User: The target is N5-carboxyaminoimidazole ribonucleotide mutase from Thermotoga maritima: MPRVGIIMGSDSDLPVMKQAAEILEEFGIDYEITIVSAHRTPDRMFEYAKNAEERGIEVIIAGAGGAAHLPGMVASITHLPVIGVPVKTSTLNGLDSLFSIVQMPGGVPVATVAINNAKNAGILAASILGIKYPEIARKVKEYKERMKREVLEKAQRLEQIGYKEYLNQKE

The starting design is a 72-residue minibinder: RRRRRLTAAERRMLIRIVRKHKRSVQAKTNALIRQLARADGDDDSPEVRTLRRAFRRSTRSYEEMLRAISRR

Predicted starting complex, target first:
């Protein structure tokens, strides 16, 4: 049963939104990923938000670009935590997406990550689940320790071989 | 699939939500436009024009969504 629902308004958002799926897979967290258009299928959007909890979903990650209504609309219908991912647009580079998501009225919180940063949305969803599930908390902690070790290993190698040799190596 | 149509009550709820969101976004975006225009001393800078364009598109998008919900 999925614990996280990843939704987006268009398949054009999928190259960004897959980053959330990828990090959740890395944590071993069950998820679903699908398209829910607030404009084209408002009935599907309502039913998704209304029924998510009874389907076993505990966190919703919602991505949208442009006049990005999906995260705020879903957050107004469900009591589940909603994490908003503003998706970059060609005209305003995602500032329009960001403003549409973060400028919700009082009582409608959307926890919003940086433009295109669906990976951080997945990490935040895992952190939320970690409050209830110690095994998930442990995986998030291990992930953060791995990032620290990777930085330290890169620092040591750069100091050992110098920048010229470092830039010549495959990553 | 069970029910694909919104009930009258569900439609009214969604319309209220969209209107509330529209008012909030419009008020906050207008405040940003005024702040930028004052800081630049130029009500017609490229940055102010960009925000006004985003504002108009956002307004049209909310109106389109209200029409879509109403036609259900």
């Amino acid at each position: 049963m999925p614990r996280v629902g990843i939704i987006m308004g268009s398949d054009s958002d999928l190259p960004v939104m897959k980053q959330a799926a990828e990090i959740l897979e890395e944590f071993g967290i069950d998820y679903e990923i699908t398209i829910v258009s607030a404009h084209r299928t408002p009935d599907r959007m309502f039913e998704y938000a209304k029924n998510a909890e009874e389907r076993g979903i505990e966190v919703i990650i919602a991505g949208a670009g442009g006049a990005a209504h999906l995260p705020g609309m879903v957050a107004s219908i469900t009591h589940l935590p909603v994490i908003g991912v503003p998706v970059k647009t060609s005209t305003l580079n995602g500032l329009d997406s960001l403003f549409s998501i973060v400028q919700m009225p009082g009582g409608v919180p959307v926890a919003t990550v940086a433009i295109n940063n669906a990976k951080n949305a997945g990490i935040l969803a895992a952190s939320i689940l970690g409050i209830k599930y110690p095994e998930i908390a442990r995986k998030v902690k291990e992930y953060k320790e791995r990032m620290k070790r990777e930085v330290l290993e890169k620092a040591q190698r750069l100091e050992q071989i110098g920048y010229k040799e470092y830039l010549n190596q495959k990553e | 699939r069970r029910r694909r149509r919104l009930t009258a009550a569900e439609r009214r709820m969604l319309i209220r939500i969209v209107r509330k969101h529209k008012r909030s976004v419009q008020a906050k975006t207008n405040a940003l436009i005024r702040q930028l225009a004052r800081a630049d001393g130029d009500d017609d800078s490229p940055e102010v024009r960009t925000l006004r364009r985003a504002f108009r598109r956002s307004t049209r998008s909310y109106e389109e969504m209200l029409r879509a919900i109403s036609r259900r």

Where does it sit?

Reply: Its two helices cover a largely hydrophobic target surface including Phe46, Met73, Ile77, Phe99 and Pro105, with hydrogen bonds to the target's His39, His69, Ser76 and Gln103, among others. All structures and binding effects here are computed and would need experiments to confirm them.

User: Compare each trial with the parent, the best design so far. What do binder mutations Ala54 to Ile and Arg72 to Asn do to affinity?

Reply: They raise predicted affinity, and both are kept. Ala54 only grazes target Leu92, whereas isoleucine reaches the target's Leu95, Asp96 and Phe99. Position 72 meets target Pro42 either way. Filling that mostly greasy patch probably explains the gain, though neither mutation is tested alone.

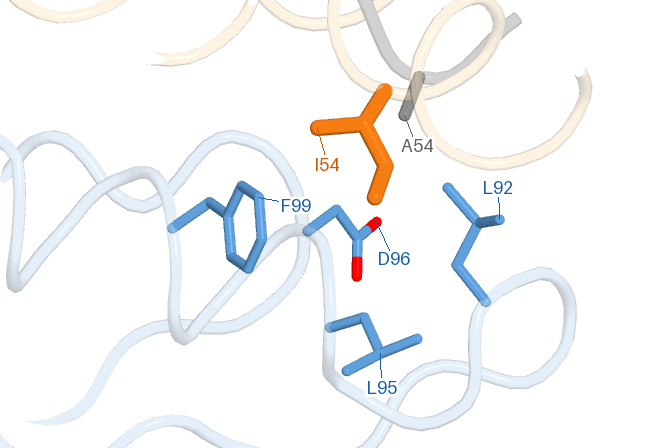
Ala54 to Ile, with the old side chain gray, the new orange, and target Leu92, Leu95, Asp96 and Phe99 blue. The close-ups each come from a single predicted structure, whose polar contacts are dashed; the text goes by what most predictions agree on, which may be fewer bonds.

User: Could you help me understand how Glu10 to Ile with Tyr62 to His affects recognition?

Reply: Predicted recognition suffers, so the parent stays. Ile10 still touches target Phe46 but gives up the salt bridge to target Lys50, while His62 keeps contact with target His69. Binder Leu14 also leaves the target's Phe46 and Ile77, which may contribute.

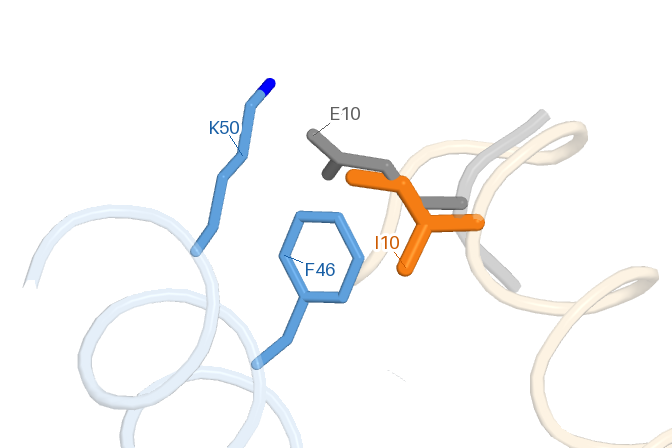
Glu10 to Ile, with target Phe46 and Lys50.

User: Does binding survive Glu10 to Leu and Arg57 to Phe intact?

Reply: No, it is predicted to weaken greatly, and both are dropped. In the parent, Glu10 pairs with target Lys50 and Arg57 only skims the target. The variant cannot be placed reliably, so no new contacts explain the loss.

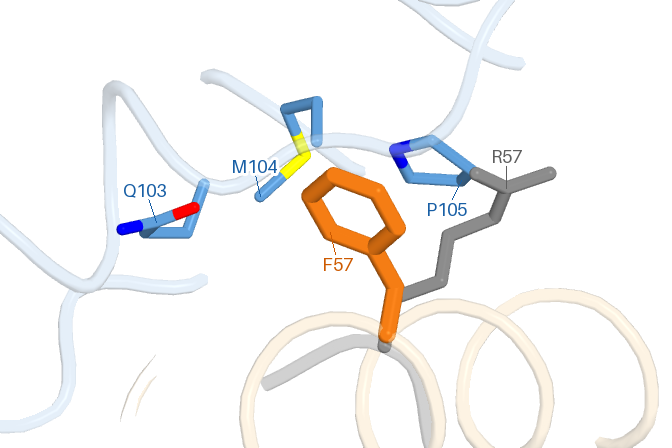
Arg57 to Phe, with the old binder overlaid on the new pose beside target Gln103, Met104 and Pro105.

User: What are Leu14 to Ile and Thr29 to Leu likely to do to binding?

Reply: They are expected to diminish it, so neither is kept. Ile14 holds target Phe46 but misses Ile77. Leu29, lacking a hydroxyl, trades a hydrogen bond to target Gln103 for contact with target Phe99. The binder's Ser61 and Met65 also lose their hold on target His39. Either mutation could be responsible.

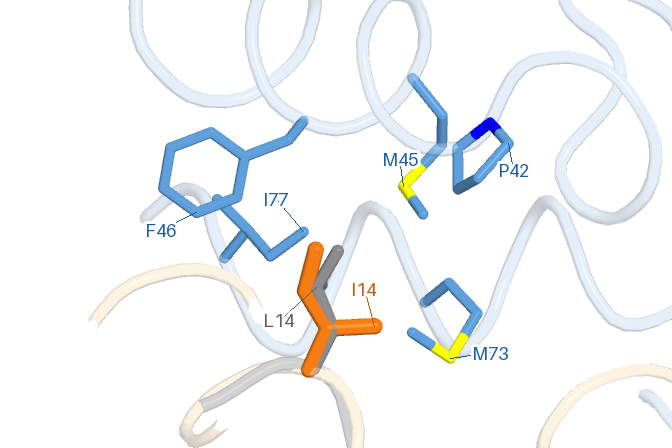
Leu14 to Ile, with target Pro42, Met45, Phe46, Met73 and Ile77.

User: Quick question: does Val25 to Asn improve binding?

Reply: No, predicted binding stays about the same, and the parent stands. Valine rests against target Gln103, while asparagine hydrogen-bonds to the backbone of target Phe99. Binder Ser61 loses a hydrogen bond to target His39, so gains and losses may cancel.

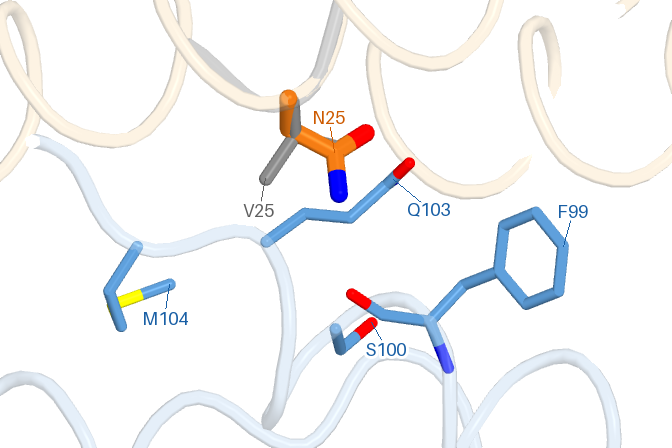
Val25 to Asn, with target Phe99, Ser100, Gln103 and Met104.

User: Assess whether combining Val18 to Glu, Lys20 to Leu and Thr50 to Trp gains or loses affinity.

Reply: It is predicted to lose affinity, and none is kept. Glu18 adds a hydrogen bond to target His69 and Trp50 settles against the target's Leu92 and Leu95, but Leu20 nearly leaves target Pro105. Placing a charge against hydrophobic target Met73, and losing binder Ser61's bonding to target His39, may outweigh the additions.

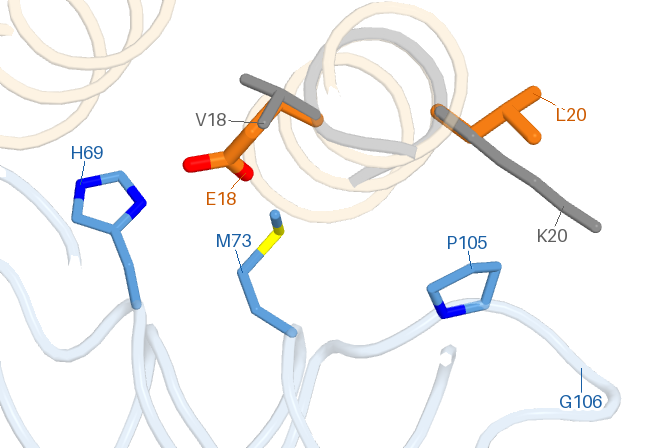
Val18 to Glu and Lys20 to Leu, with target His69, Met73, Pro105 and Gly106.

User: What does Glu10 to Phe alone do to affinity?

Reply: It lowers predicted affinity sharply, so the parent stays. The ring touches the target's Asp43 and Phe46, but the salt bridge to target Lys50 goes, and the binder's Leu6 and Leu14 both lose target Phe46. A bulky hydrophobe here may crowd out its neighbours.

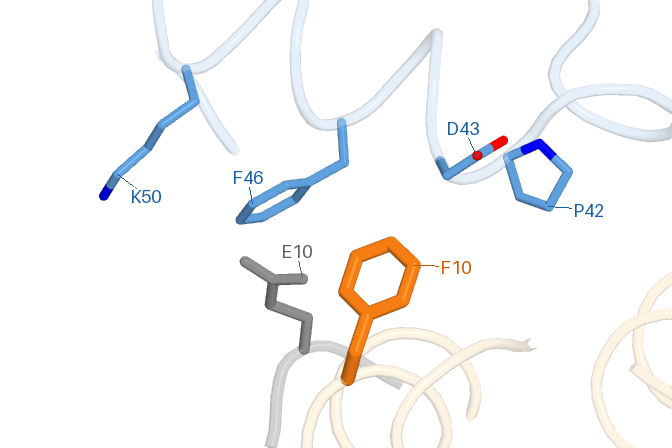
Glu10 to Phe, with target Pro42, Asp43, Phe46 and Lys50.

User: I wonder how Met65 to Leu affects recognition.

Reply: Predicted recognition improves, making this the parent. Leucine keeps the target's Ala38, His39 and His69 while giving up Met45 and Met73, and binder Ala68 now meets target His39. The shorter, less flexible side chain may let the second helix seat more snugly.

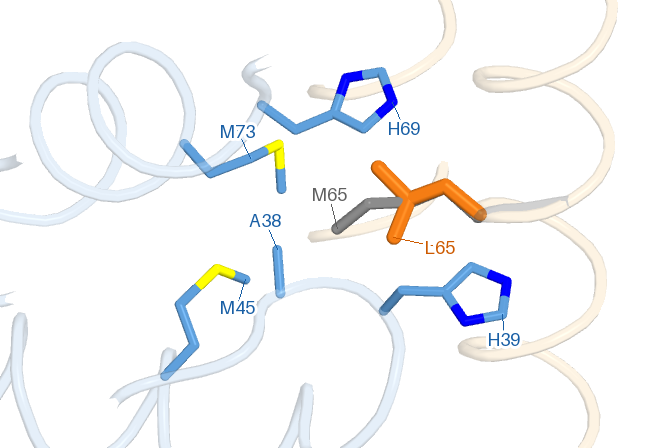
Met65 to Leu, with target Ala38, His39, Met45, His69 and Met73.

User: Does binding survive Glu10 to Gln, Lys20 to Arg and Glu63 to Phe?

Reply: Yes, it is predicted to improve, and all three carry forward. In this parent, Glu10 lacks its earlier salt bridge and lies near target Glu47; neutral glutamine may ease that repulsion while still touching target Phe46. Arg20 keeps target Pro105 and adds a hydrogen bond to the backbone of target Gly106. Position 63 makes no lasting contact either way. The credit cannot be divided.

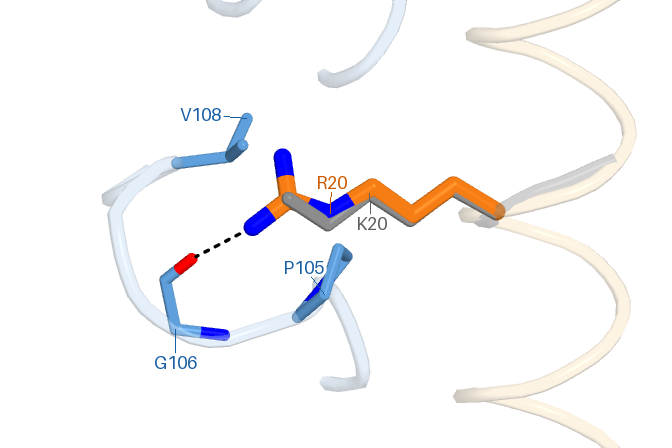
Lys20 to Arg, with target Pro105, Gly106 and Val108.

User: What's Leu14 to Ile with Ala68 to Ser likely to do?

Reply: It is expected to diminish binding greatly, and both are dropped. Ile14 again misses target Ile77, Ser68 hardly reaches target His39, and binder Leu65 loses target Ala38. Isoleucine's branching near the backbone may suit position 14 poorly, though it is never tested alone.

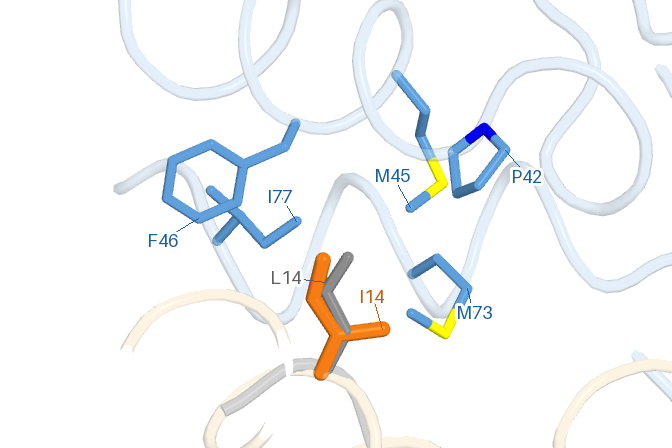
Leu14 to Ile, beside target Pro42, Met45, Phe46, Met73 and Ile77.

User: Do His21 to Leu, Ser61 to Thr and Glu64 to His make it bind better?

Reply: No, predicted binding is far worse, so the parent stands. Leu21 keeps histidine's packing partners but cannot hydrogen-bond to target Ser76. Thr61 touches target Ala67 instead of bonding to target His69, and position 64 remains marginal. The lost hydrogen bonds are a plausible cause.

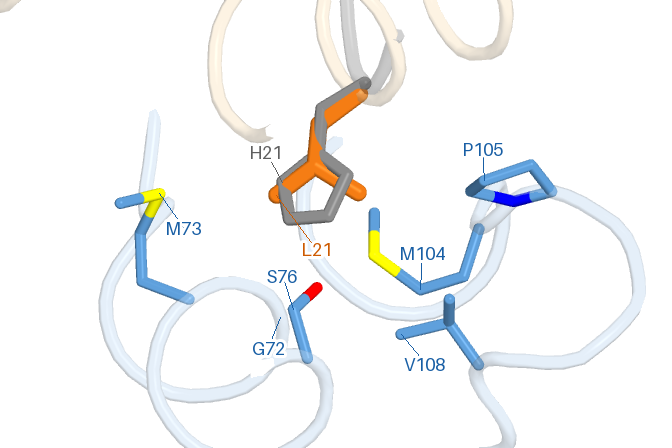
His21 to Leu, with target Gly72, Met73, Ser76, Met104, Pro105 and Val108.

User: Assess whether Arg3 to Pro with Arg53 to Glu gains or loses affinity.

Reply: Likely neither; predicted affinity holds, and the parent is unchanged. Position 3, in a loop, has little contact to lose. Position 53 leans on target Leu92 with either charge, suggesting that its carbon stem makes the contact.

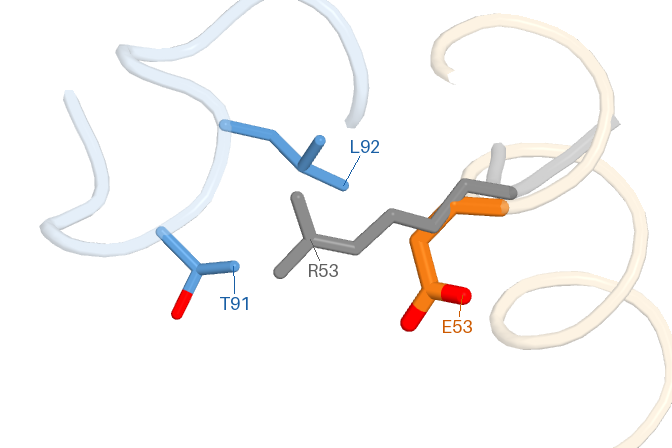
Arg53 to Glu, with target Thr91 and Leu92.

User: What do Arg20 to Tyr and Tyr62 to Gln do to affinity?

Reply: They lower predicted affinity, and neither is kept. Tyr20 preserves the contacts with the target's Pro105 and Gly106, and Gln62 still meets target His69. Binder Leu65 loses target His39, but other contacts appear, so the cause is unclear.

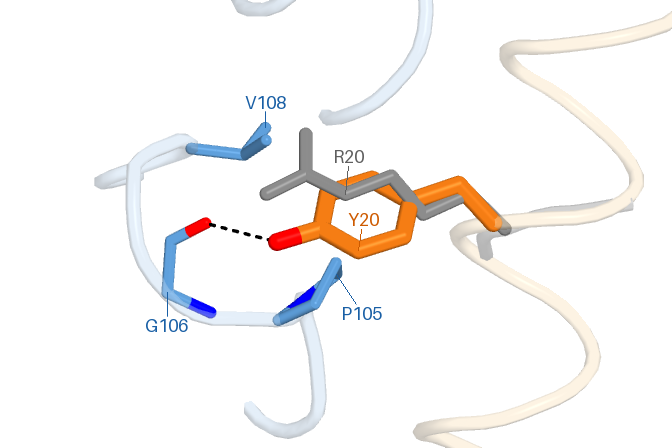
Arg20 to Tyr, with target Pro105, Gly106 and Val108.

User: Does binding survive Leu6 to Asn and Leu14 to Asp intact?

Reply: No, it is predicted to weaken severely, and both are dropped. In the parent, Leu6 rests on the target's Pro42 and Asp43, and Leu14 on its Phe46 and Ile77. No trustworthy placement emerges for the variant, but burying aspartate against that hydrophobic pair would probably be costly.

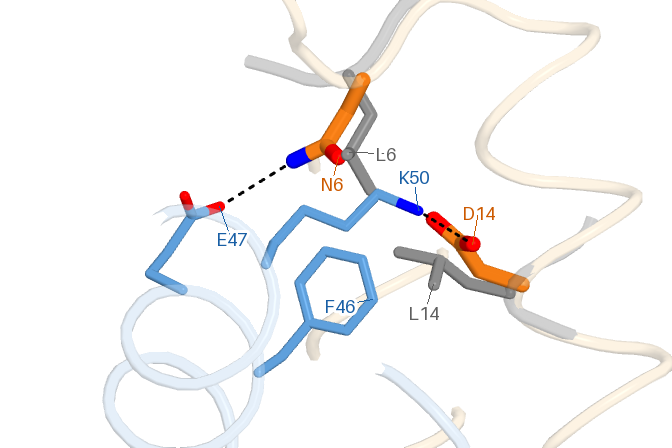
Leu14 to Asp and Leu6 to Asn, with the old binder overlaid on the new pose beside target Phe46, Glu47 and Lys50.

User: Which design comes out best?

Reply: The one carrying Gln10, Arg20, Ile54, Phe63, Leu65 and Asn72. It is predicted to bind far better than the start, with a confidently modelled interface.

Its sequence is: RRRRRLTAAQRRMLIRIVRRHKRSVQAKTNALIRQLARADGDDDSPEVRTLRRIFRRSTRSYFELLRAISRN

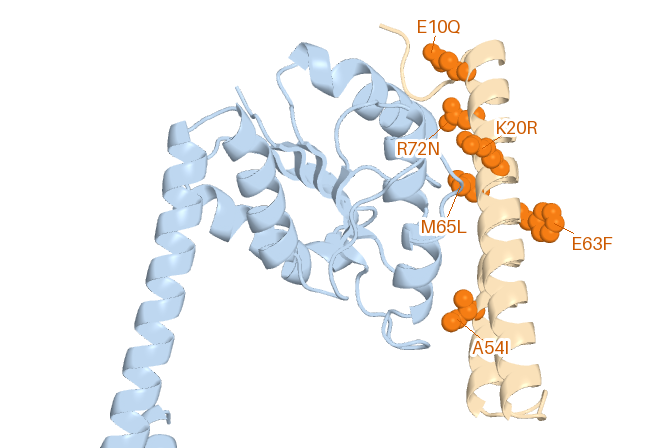
The final complex, with the target pale blue, the binder pale orange and the changed side chains as orange spheres.

User: What does this target want from a binder?

Reply: The predictions favor aliphatic side chains that fit its hydrophobic patches: Leu14 against target Phe46 and Ile77, Ile54 against target Leu92, Leu95 and Phe99, and Leu65 against target Ala38, His39 and His69. They also favor hydrogen bonds from His21 to target Ser76, Ser61 to target His69, Thr29 to target Gln103 and Arg20 to the backbone of target Gly106. Only Leu65's benefit is isolated; the rest is inferred from combined mutations.

On the binder, they favor keeping Tyr62 and a polar residue such as glutamine at 10. They argue against hydrophobes at 10, especially phenylalanine, acids at 14 or 18, isoleucine at 14, and trading those hydrogen bonds for packing alone.